Student: The target is a cupin type-2 domain-containing protein from Paenibacillus: MDIQHFSAGPHPHPYPNSPFTKKILFQEPGRVVFVLTFDPGQQLPVHKHPGACLYATLLEGAGTVYADGQGVEIAHGQAIRVSGEEEFSYRSREHSKSVLYVTLIQS

The starting nanobody, numbered sequentially along its chain, is: EVQLVESGGGLVQAGESLRLSCAASGSLSNSWEVGWYRQPPGKQREGVAAILIDGSTYYAESVKGRFAISKANAKNTVYLQMNSLRPEDTAVYYCKVDEDWGDYWGQGTQVTVSS

Computed backbone of the complex, before any changes:
């Protein structure tokens, strides 16, 4: 059993106006678990995960998930599944920090 | 796994320029972020510059206007142009690639700026 501790507390951005920060918790063949942290209003660039499936849970905050351009609001405790064939993006709400817990699994 | 090899470091005088290169063993076109970090003597590693998958660029405030990051996908290579170098830019510079399946780091290249 391996335990990773993650703090959602303020970490300085390495770059001004960085759109998010990423911390890998577990990295294994065919799967990776990581956390994305967003300041209010920040957005993950549009991206696909070919040959994989993305599972994410919002641990903190609220925002909009986009899959192939279709936006759905999500809040703390809600989870999503996005096919690797879909264009994925996330935007944190203007007054909300977000912490998104992500698992990427090879199909 | 992606292997990264930095080159172009060396000893220069303050005010001079250097260009760092990072050659990747695989394609960079699927990378979320490609960037440069540095570790000054006796200090923690800090971010310097990044280029994201959408082409947008980001810089640490201390290097903004002096450094420029670029990526040549056809060559699987990332560059850091460092102009107007200062003694405080002295550090080991590391290339980093974030992709779907993990983070990868190069071994580092030493940059030393004397006054």
């Amino acid at each position: 059993m391996d335990i990773q501790h993650f703090s959602a507390g303020p970490h300085p951005h390495p770059y001004p106006n960085s759109p998010f920060t990423k911390k890998i918790l577990f990295q294994e063949p065919g799967r990776v678990v990581f956390v994305l942290t967003f300041d209010p209003g920040q957005q993950l660039p549009v991206h696909k995960h070919p040959g994989a499936c993305l599972y994410a849970t919002l641990l903190e905050g609220a925002g909009t998930v986009y899959a192939d351009g279709q936006g759905v609001e999500i809040a703390h405790g809600q989870a999503i599944r996005v096919s690797g064939e879909e264009e994925f993006s996330y935007r944190s709400r203007e007054h909300s920090k977000s912490v998104l817990y992500v698992t990427l699994i090879q199909s | 796994e992606v292997q990264l090899v930095e080159s172009g470091g060396g000893l220069v005088q303050a005010g001079e320029s250097l260009r760092l290169s990072c050659a990747a063993s695989g394609s960079l076109s699927n990378s979320w972020e490609v960037g440069w970090y540095r570790q000054p003597p006796g200090k923690q590693r800090e971010g310097v510059a990044a280029i994201l998958i959408d082409g947008s660029t980001y810089y640490a405030e201390s290097v903004k206007g002096r450094f420029a990051i670029s990526k040549a996908n056809a060559k699987n290579t990332v560059y850091l142009q460092m102009n107007s170098l200062r003694p405080e830019d002295t550090a080991v510079y590391y290339c980093k690639v974030d992709e779907d399946w993990g983070d990868y780091w190069g071994q580092g290249t030493q940059v030393t700026v004397s006054s």

Tutor: All structures and binding effects here are model predictions, so experiments might show something different.

Student: What does Trp32→Leu do in the binder's CDR1?

Tutor: Trp32 lies against the target's Phe20, Phe34, Leu36, Leu44 and His47. The mutation is predicted to strengthen binding, and this variant becomes the working design. Leucine keeps Phe20, Leu44 and His47 and adds Pro45, though it gives up Phe34 and Leu36, and two CDR3 hydrogen bonds disappear. A smaller nonpolar group may fit this patch more easily.

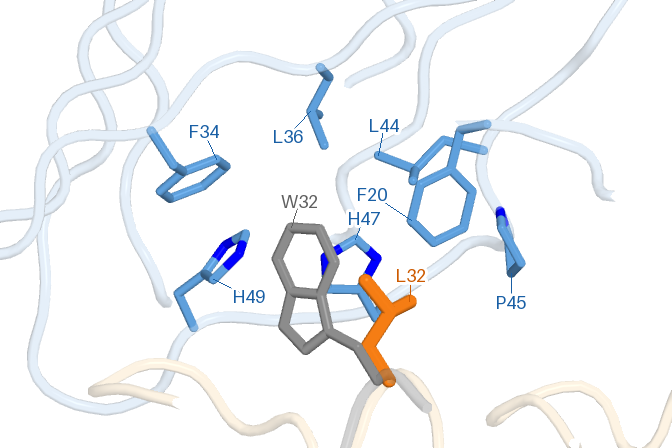
Trp32→Leu near target Phe20, Leu44 and His47, with the old side chain gray, the new one orange and target residues blue. Throughout, dashed lines are the polar contacts of just the one model drawn; the discussion ignores those that don't recur across predictions.

Student: And Leu52→Asp, in CDR2?

Tutor: Leu52 rests on the target's Pro19. Aspartate is computed to be highly unfavorable. No reliable bound arrangement emerges, so any reason is tentative, but a charge is a poor partner for a nonpolar proline ring.

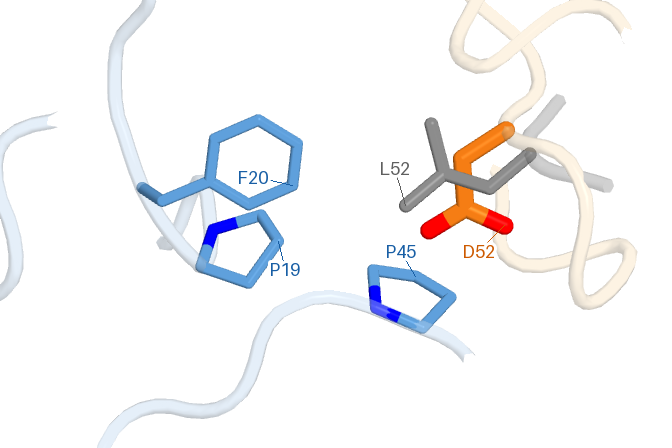
Leu52→Asp with target Pro19, Phe20 and Pro45.

Student: What about Tyr59→Arg?

Tutor: This CDR2 tyrosine only grazes the target's Tyr15 and Pro16. Predicted binding is essentially unchanged, so Tyr59 stays. Arginine makes the same marginal contacts, suggesting that the position contributes little.

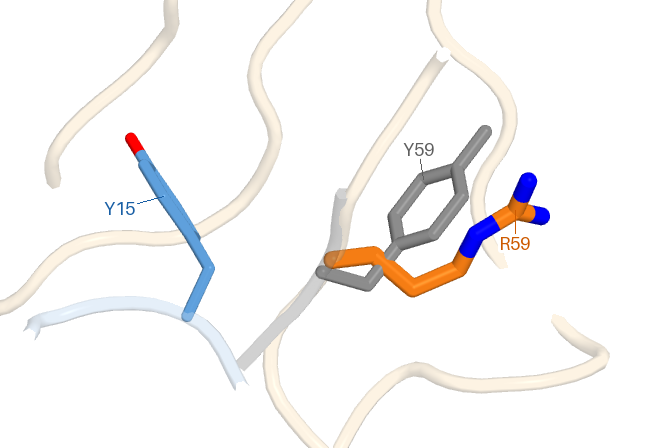
Tyr59→Arg beside target Tyr15.

Student: How does its neighbor respond to Tyr58→Phe?

Tutor: Tyr58 covers the target loop at Tyr15, Asn17, Ser18 and Pro19. The mutation is computed to be about neutral and is not kept. Phenylalanine covers the same residues, so the ring probably matters more than the hydroxyl.

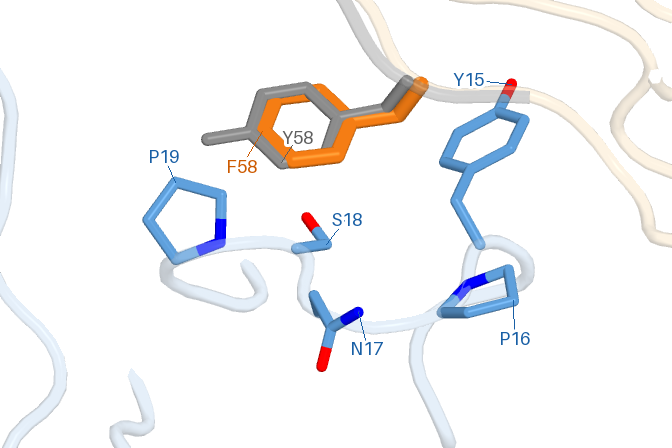
Tyr58→Phe along the target loop from Tyr15 to Pro19.

Student: What happens with Gly102→Asn in CDR3?

Tutor: Gly102 just brushes the target's Ile24 and Gln27. Asparagine is predicted to strengthen binding and joins the working design. It sits against Gln27 and Val32, while the binder's Asp100 regains a hydrogen bond to target His49. The binder's Trp101 reaches Phe20 and switches its backbone hydrogen bond from Gln27 to Lys22. The benefit may come from both the added side chain and the reseated loop.

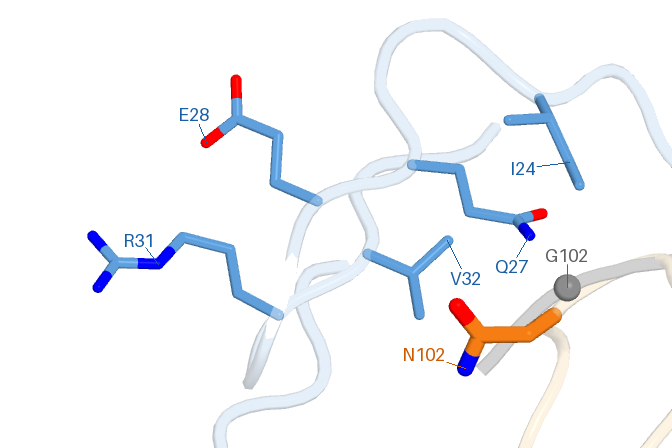
Gly102→Asn near target Ile24, Gln27 and Val32.

Student: And Ser56→His?

Tutor: Ser56, in CDR2, has no consistent contact with the target. The change is computed to be favorable, so the working design now carries His56 alongside Leu32 and Asn102. Histidine has no consistent partner either, leaving the gain unexplained by contacts.

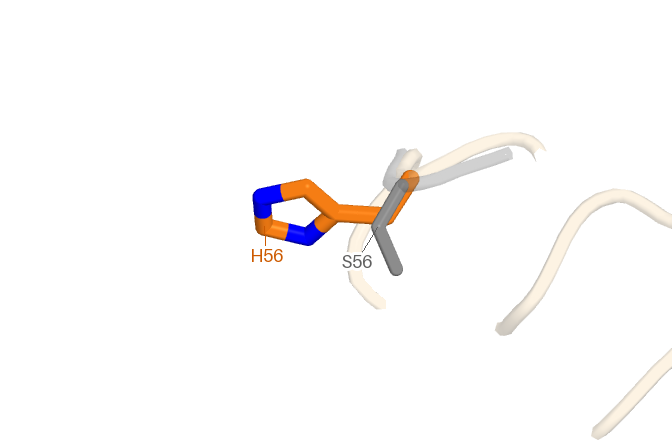
Ser56→His, with no target residue close enough to draw.

Student: What does Glu33→Met do?

Tutor: Glu33, in CDR1, hardly touches the target's Tyr15. Methionine is predicted to weaken binding greatly. It reaches Pro19 and Phe20, but the binder's Trp101 loses Phe20, and its Asp98 loses a salt bridge to target Lys22. The new packing seems to come at CDR3's expense.

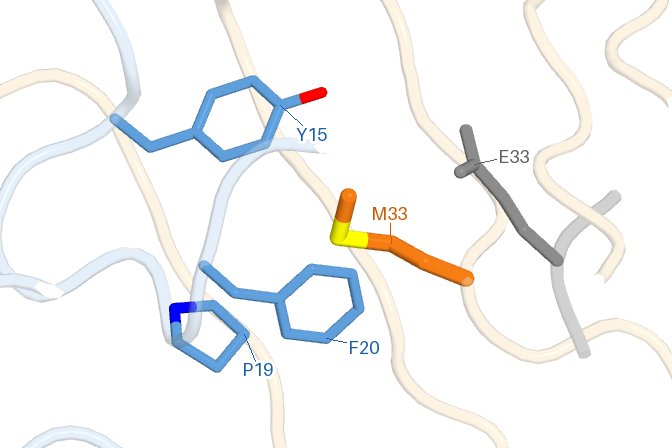
Glu33→Met with target Tyr15, Pro19 and Phe20.

Student: How about Asp100→Glu, in CDR3?

Tutor: Asp100 sits against the target's His49 and hydrogen-bonds to it. This variant is computed to be strongly unfavorable. Glutamate bonds to both His47 and His49 and touches Phe34, but neighboring Trp101 loses Phe20 and its backbone bond to Lys22. The extra methylene may push the loop out of position.

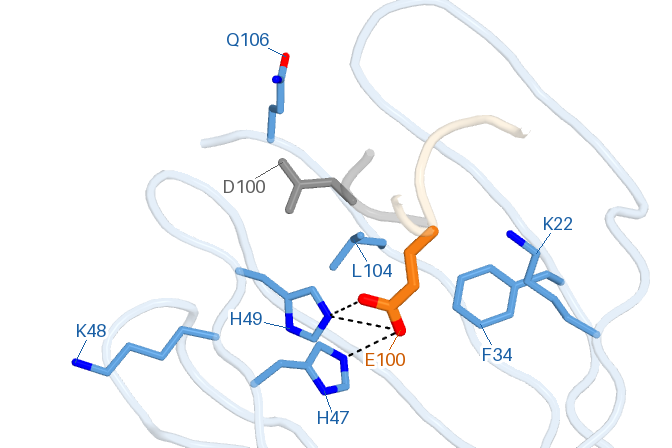
Asp100→Glu near target Phe34, His47 and His49.

Student: And Asp103→Asn?

Tutor: This CDR3 aspartate forms a salt bridge with the target's Lys22, lies on Ile24 and makes a backbone hydrogen bond to Gln27. A large weakening of binding is predicted. Asparagine retains only a faint touch on Ile24, and Trp101 again loses Phe20 and its bond to Lys22. Since the two side chains are similar in size, the negative charge probably anchors the loop.

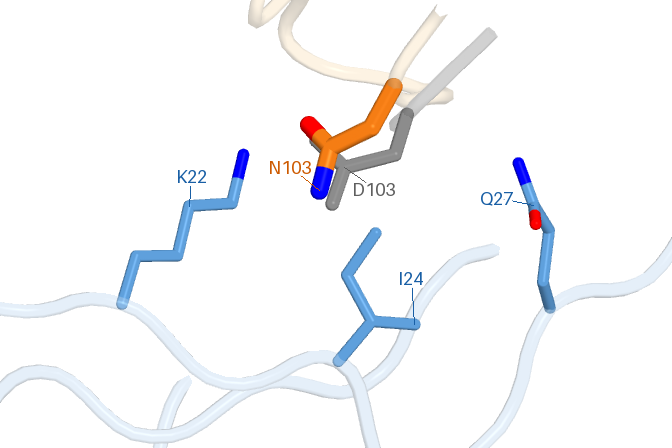
Asp103→Asn with target Lys22, Ile24 and Gln27.

Student: Back in CDR1, what about Glu33→Ile?

Tutor: Glu33 has just its slight contact with target Tyr15. Isoleucine is computed to be very unfavorable. It meets Phe20, but the binder shifts on the target, breaking the Asp98 salt bridge and taking Tyr58 off Tyr15. The glutamate may help maintain the binding geometry indirectly.

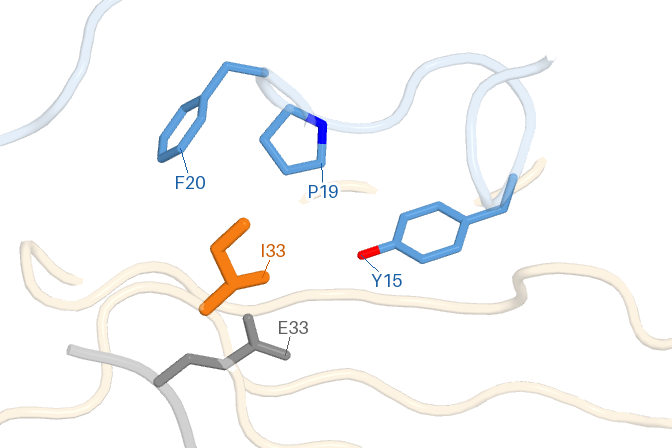
Glu33→Ile with target Tyr15, Pro19 and Phe20.

Student: What comes of Ile53→Arg?

Tutor: Ile53, in CDR2, leans on the target's Pro45. The mutation is predicted to weaken binding. Arginine only skims Val46, His47 and Lys48, and the binder's Asp54 also leaves Pro45. Losing nonpolar packing is the likely cost, perhaps with some repulsion from Lys48.

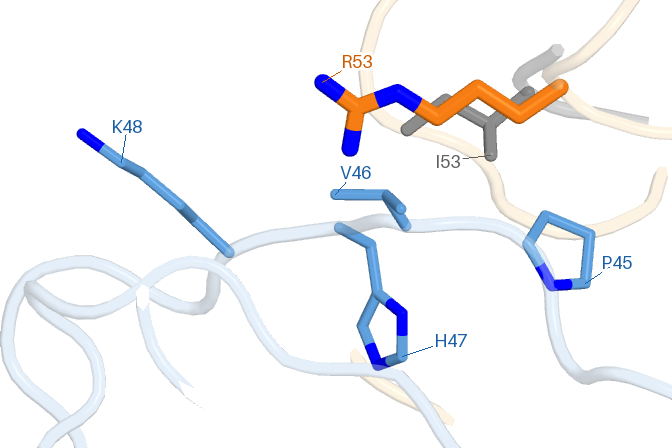
Ile53→Arg beside the target stretch from Pro45 to Lys48.

Student: And Tyr104→Lys?

Tutor: Tyr104, in CDR3, makes only glancing contact with the target's Gln27. Lysine is predicted to weaken binding sharply. It finds no stable partner, while the binder's Asn102 loses target Val32 and Asp103 loses Ile24. The tyrosine may brace the loop so that its neighbors can make those contacts.

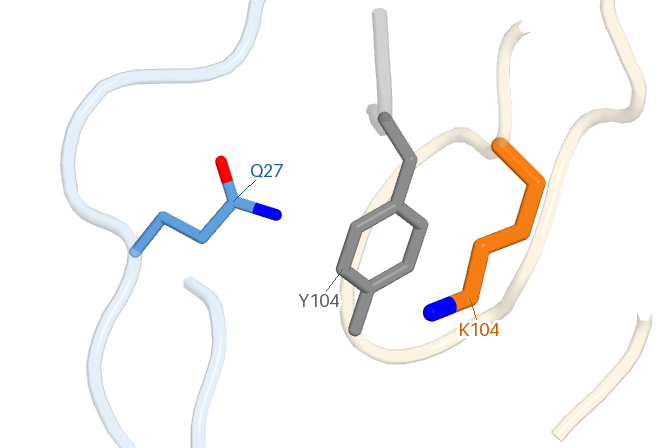
Tyr104→Lys near target Gln27.

Student: What about Leu52→Phe?

Tutor: In the working design, Leu52 touches both Pro19 and Pro45 of the target. Phenylalanine is computed to be unfavorable. It keeps Pro19 but trades Pro45 for Phe20, and the binder's Ala49 gains a backbone hydrogen bond to Tyr15. Leucine's shape appears better suited to spanning the two prolines.

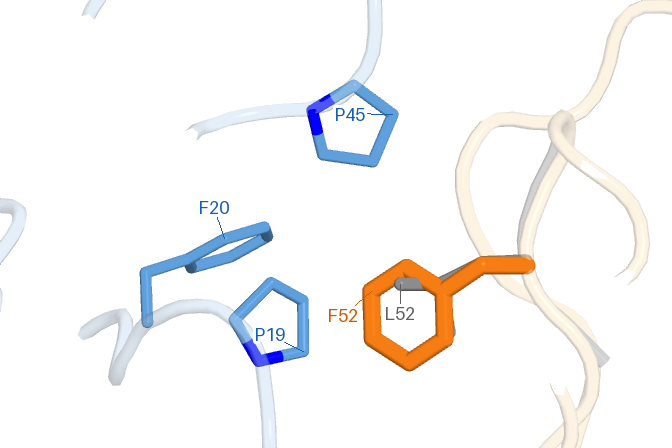
Leu52→Phe with target Pro19, Phe20 and Pro45.

Student: How does Asp54→Val fare?

Tutor: Asp54, also in CDR2, rests against the target's Pro45. Binding is predicted to weaken considerably. Valine still touches Pro45, so the contacts offer little explanation. Aspartate often stabilizes tight turns, which branched valine tends to suit poorly.

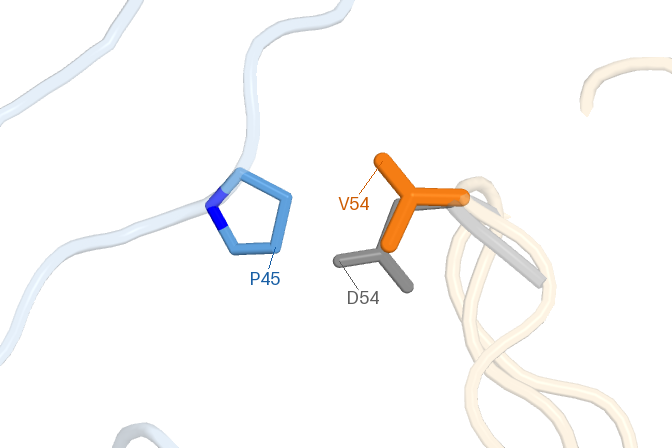
Asp54→Val beside target Pro45.

Student: And Asp103→Trp?

Tutor: Asp103 holds the target's Lys22 by a salt bridge and also contacts Ile24 and Gln27. The computed effect is heavily unfavorable. Tryptophan lies against Lys22 and Ile24, but the salt bridge and the Gln27 bond are gone, and Trp101 slips as it does with asparagine here. Bulk apparently cannot replace the charge.

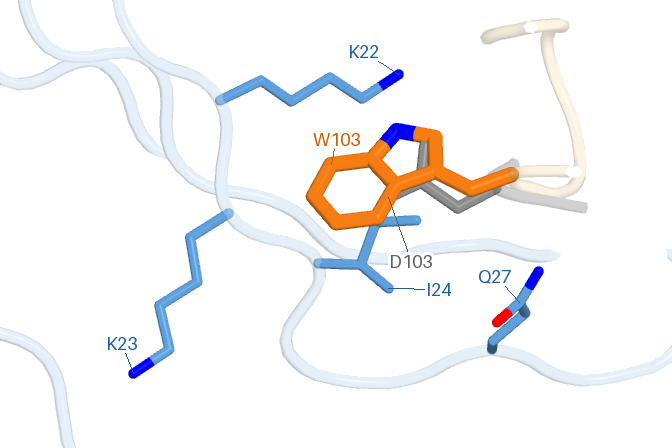
Asp103→Trp with target Lys22, Ile24 and Gln27.

Student: What does Glu33→Tyr do?

Tutor: The glutamate only grazes target Tyr15. This variant is predicted to weaken binding by a wide margin. The new tyrosine packs against Tyr15 and hydrogen-bonds to it, but the binder's Tyr58 loses Tyr15 and Ser18. All three replacements remove the charge and add direct contacts, and each seems to disturb more valuable ones.

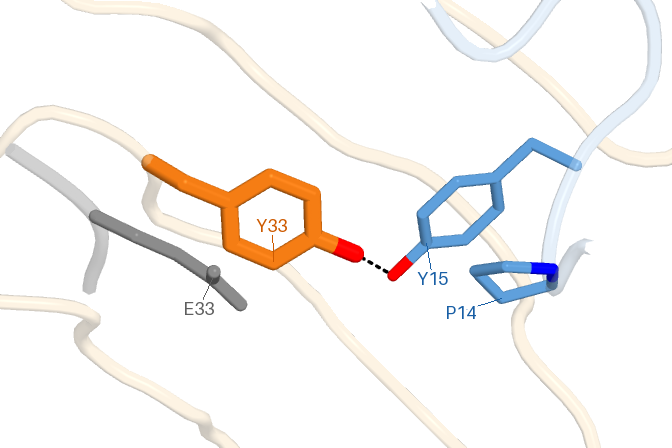
Glu33→Tyr near target Pro14 and Tyr15.

Student: And Ile53→Ser?

Tutor: Ile53 provides nonpolar packing against the target's Pro45. Serine is computed to be far less favorable. It scarcely reaches Pro45 and Val46. As with arginine, giving up a snug hydrophobic contact is the probable cause.

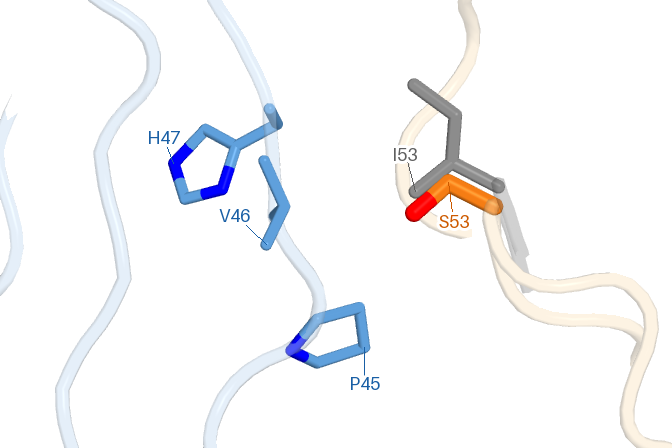
Ile53→Ser with target Pro45, Val46 and His47.

Student: Which design comes out best overall?

Tutor: The one with Trp32→Leu/Ser56→His/Gly102→Asn. It is predicted to bind far more strongly than the start, although confidence in its interface is only moderate. Its sequence is: EVQLVESGGGLVQAGESLRLSCAASGSLSNSLEVGWYRQPPGKQREGVAAILIDGHTYYAESVKGRFAISKANAKNTVYLQMNSLRPEDTAVYYCKVDEDWNDYWGQGTQVTVSS

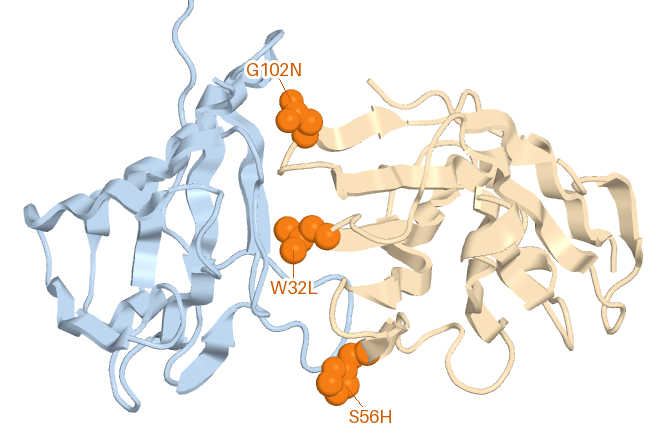
The final complex, with the target pale blue, the binder pale orange and the mutated side chains as orange spheres.

Student: So what does this target want from a binder?

Tutor: The predictions favor a well-seated CDR3. Trp101 ends up on the target's Phe20, Phe34, Leu36 and Leu44, the hydrophobic patch first occupied by Trp32, while the smaller Leu32 sits by His47. Around it, the binder's Asp98 and Asp103 pair with target Lys22, the short Asp100 bonds to His49, and Asn102 meets Gln27 and Val32.

In CDR2, they favor aliphatic side chains at 52 and 53 against the target's prolines, and an aromatic ring at 58 over the loop from Tyr15 to Pro19. His56 is favored for unclear reasons, and position 59 tolerates arginine.

They argue against charged or small polar replacements at 52 and 53, a larger ring at 52, lengthening Asp100 or neutralizing Asp103. Glu33, Asp54 and Tyr104 are also best kept despite their modest contacts, and a new contact is unlikely to pay if it dislodges Trp101 or Tyr58.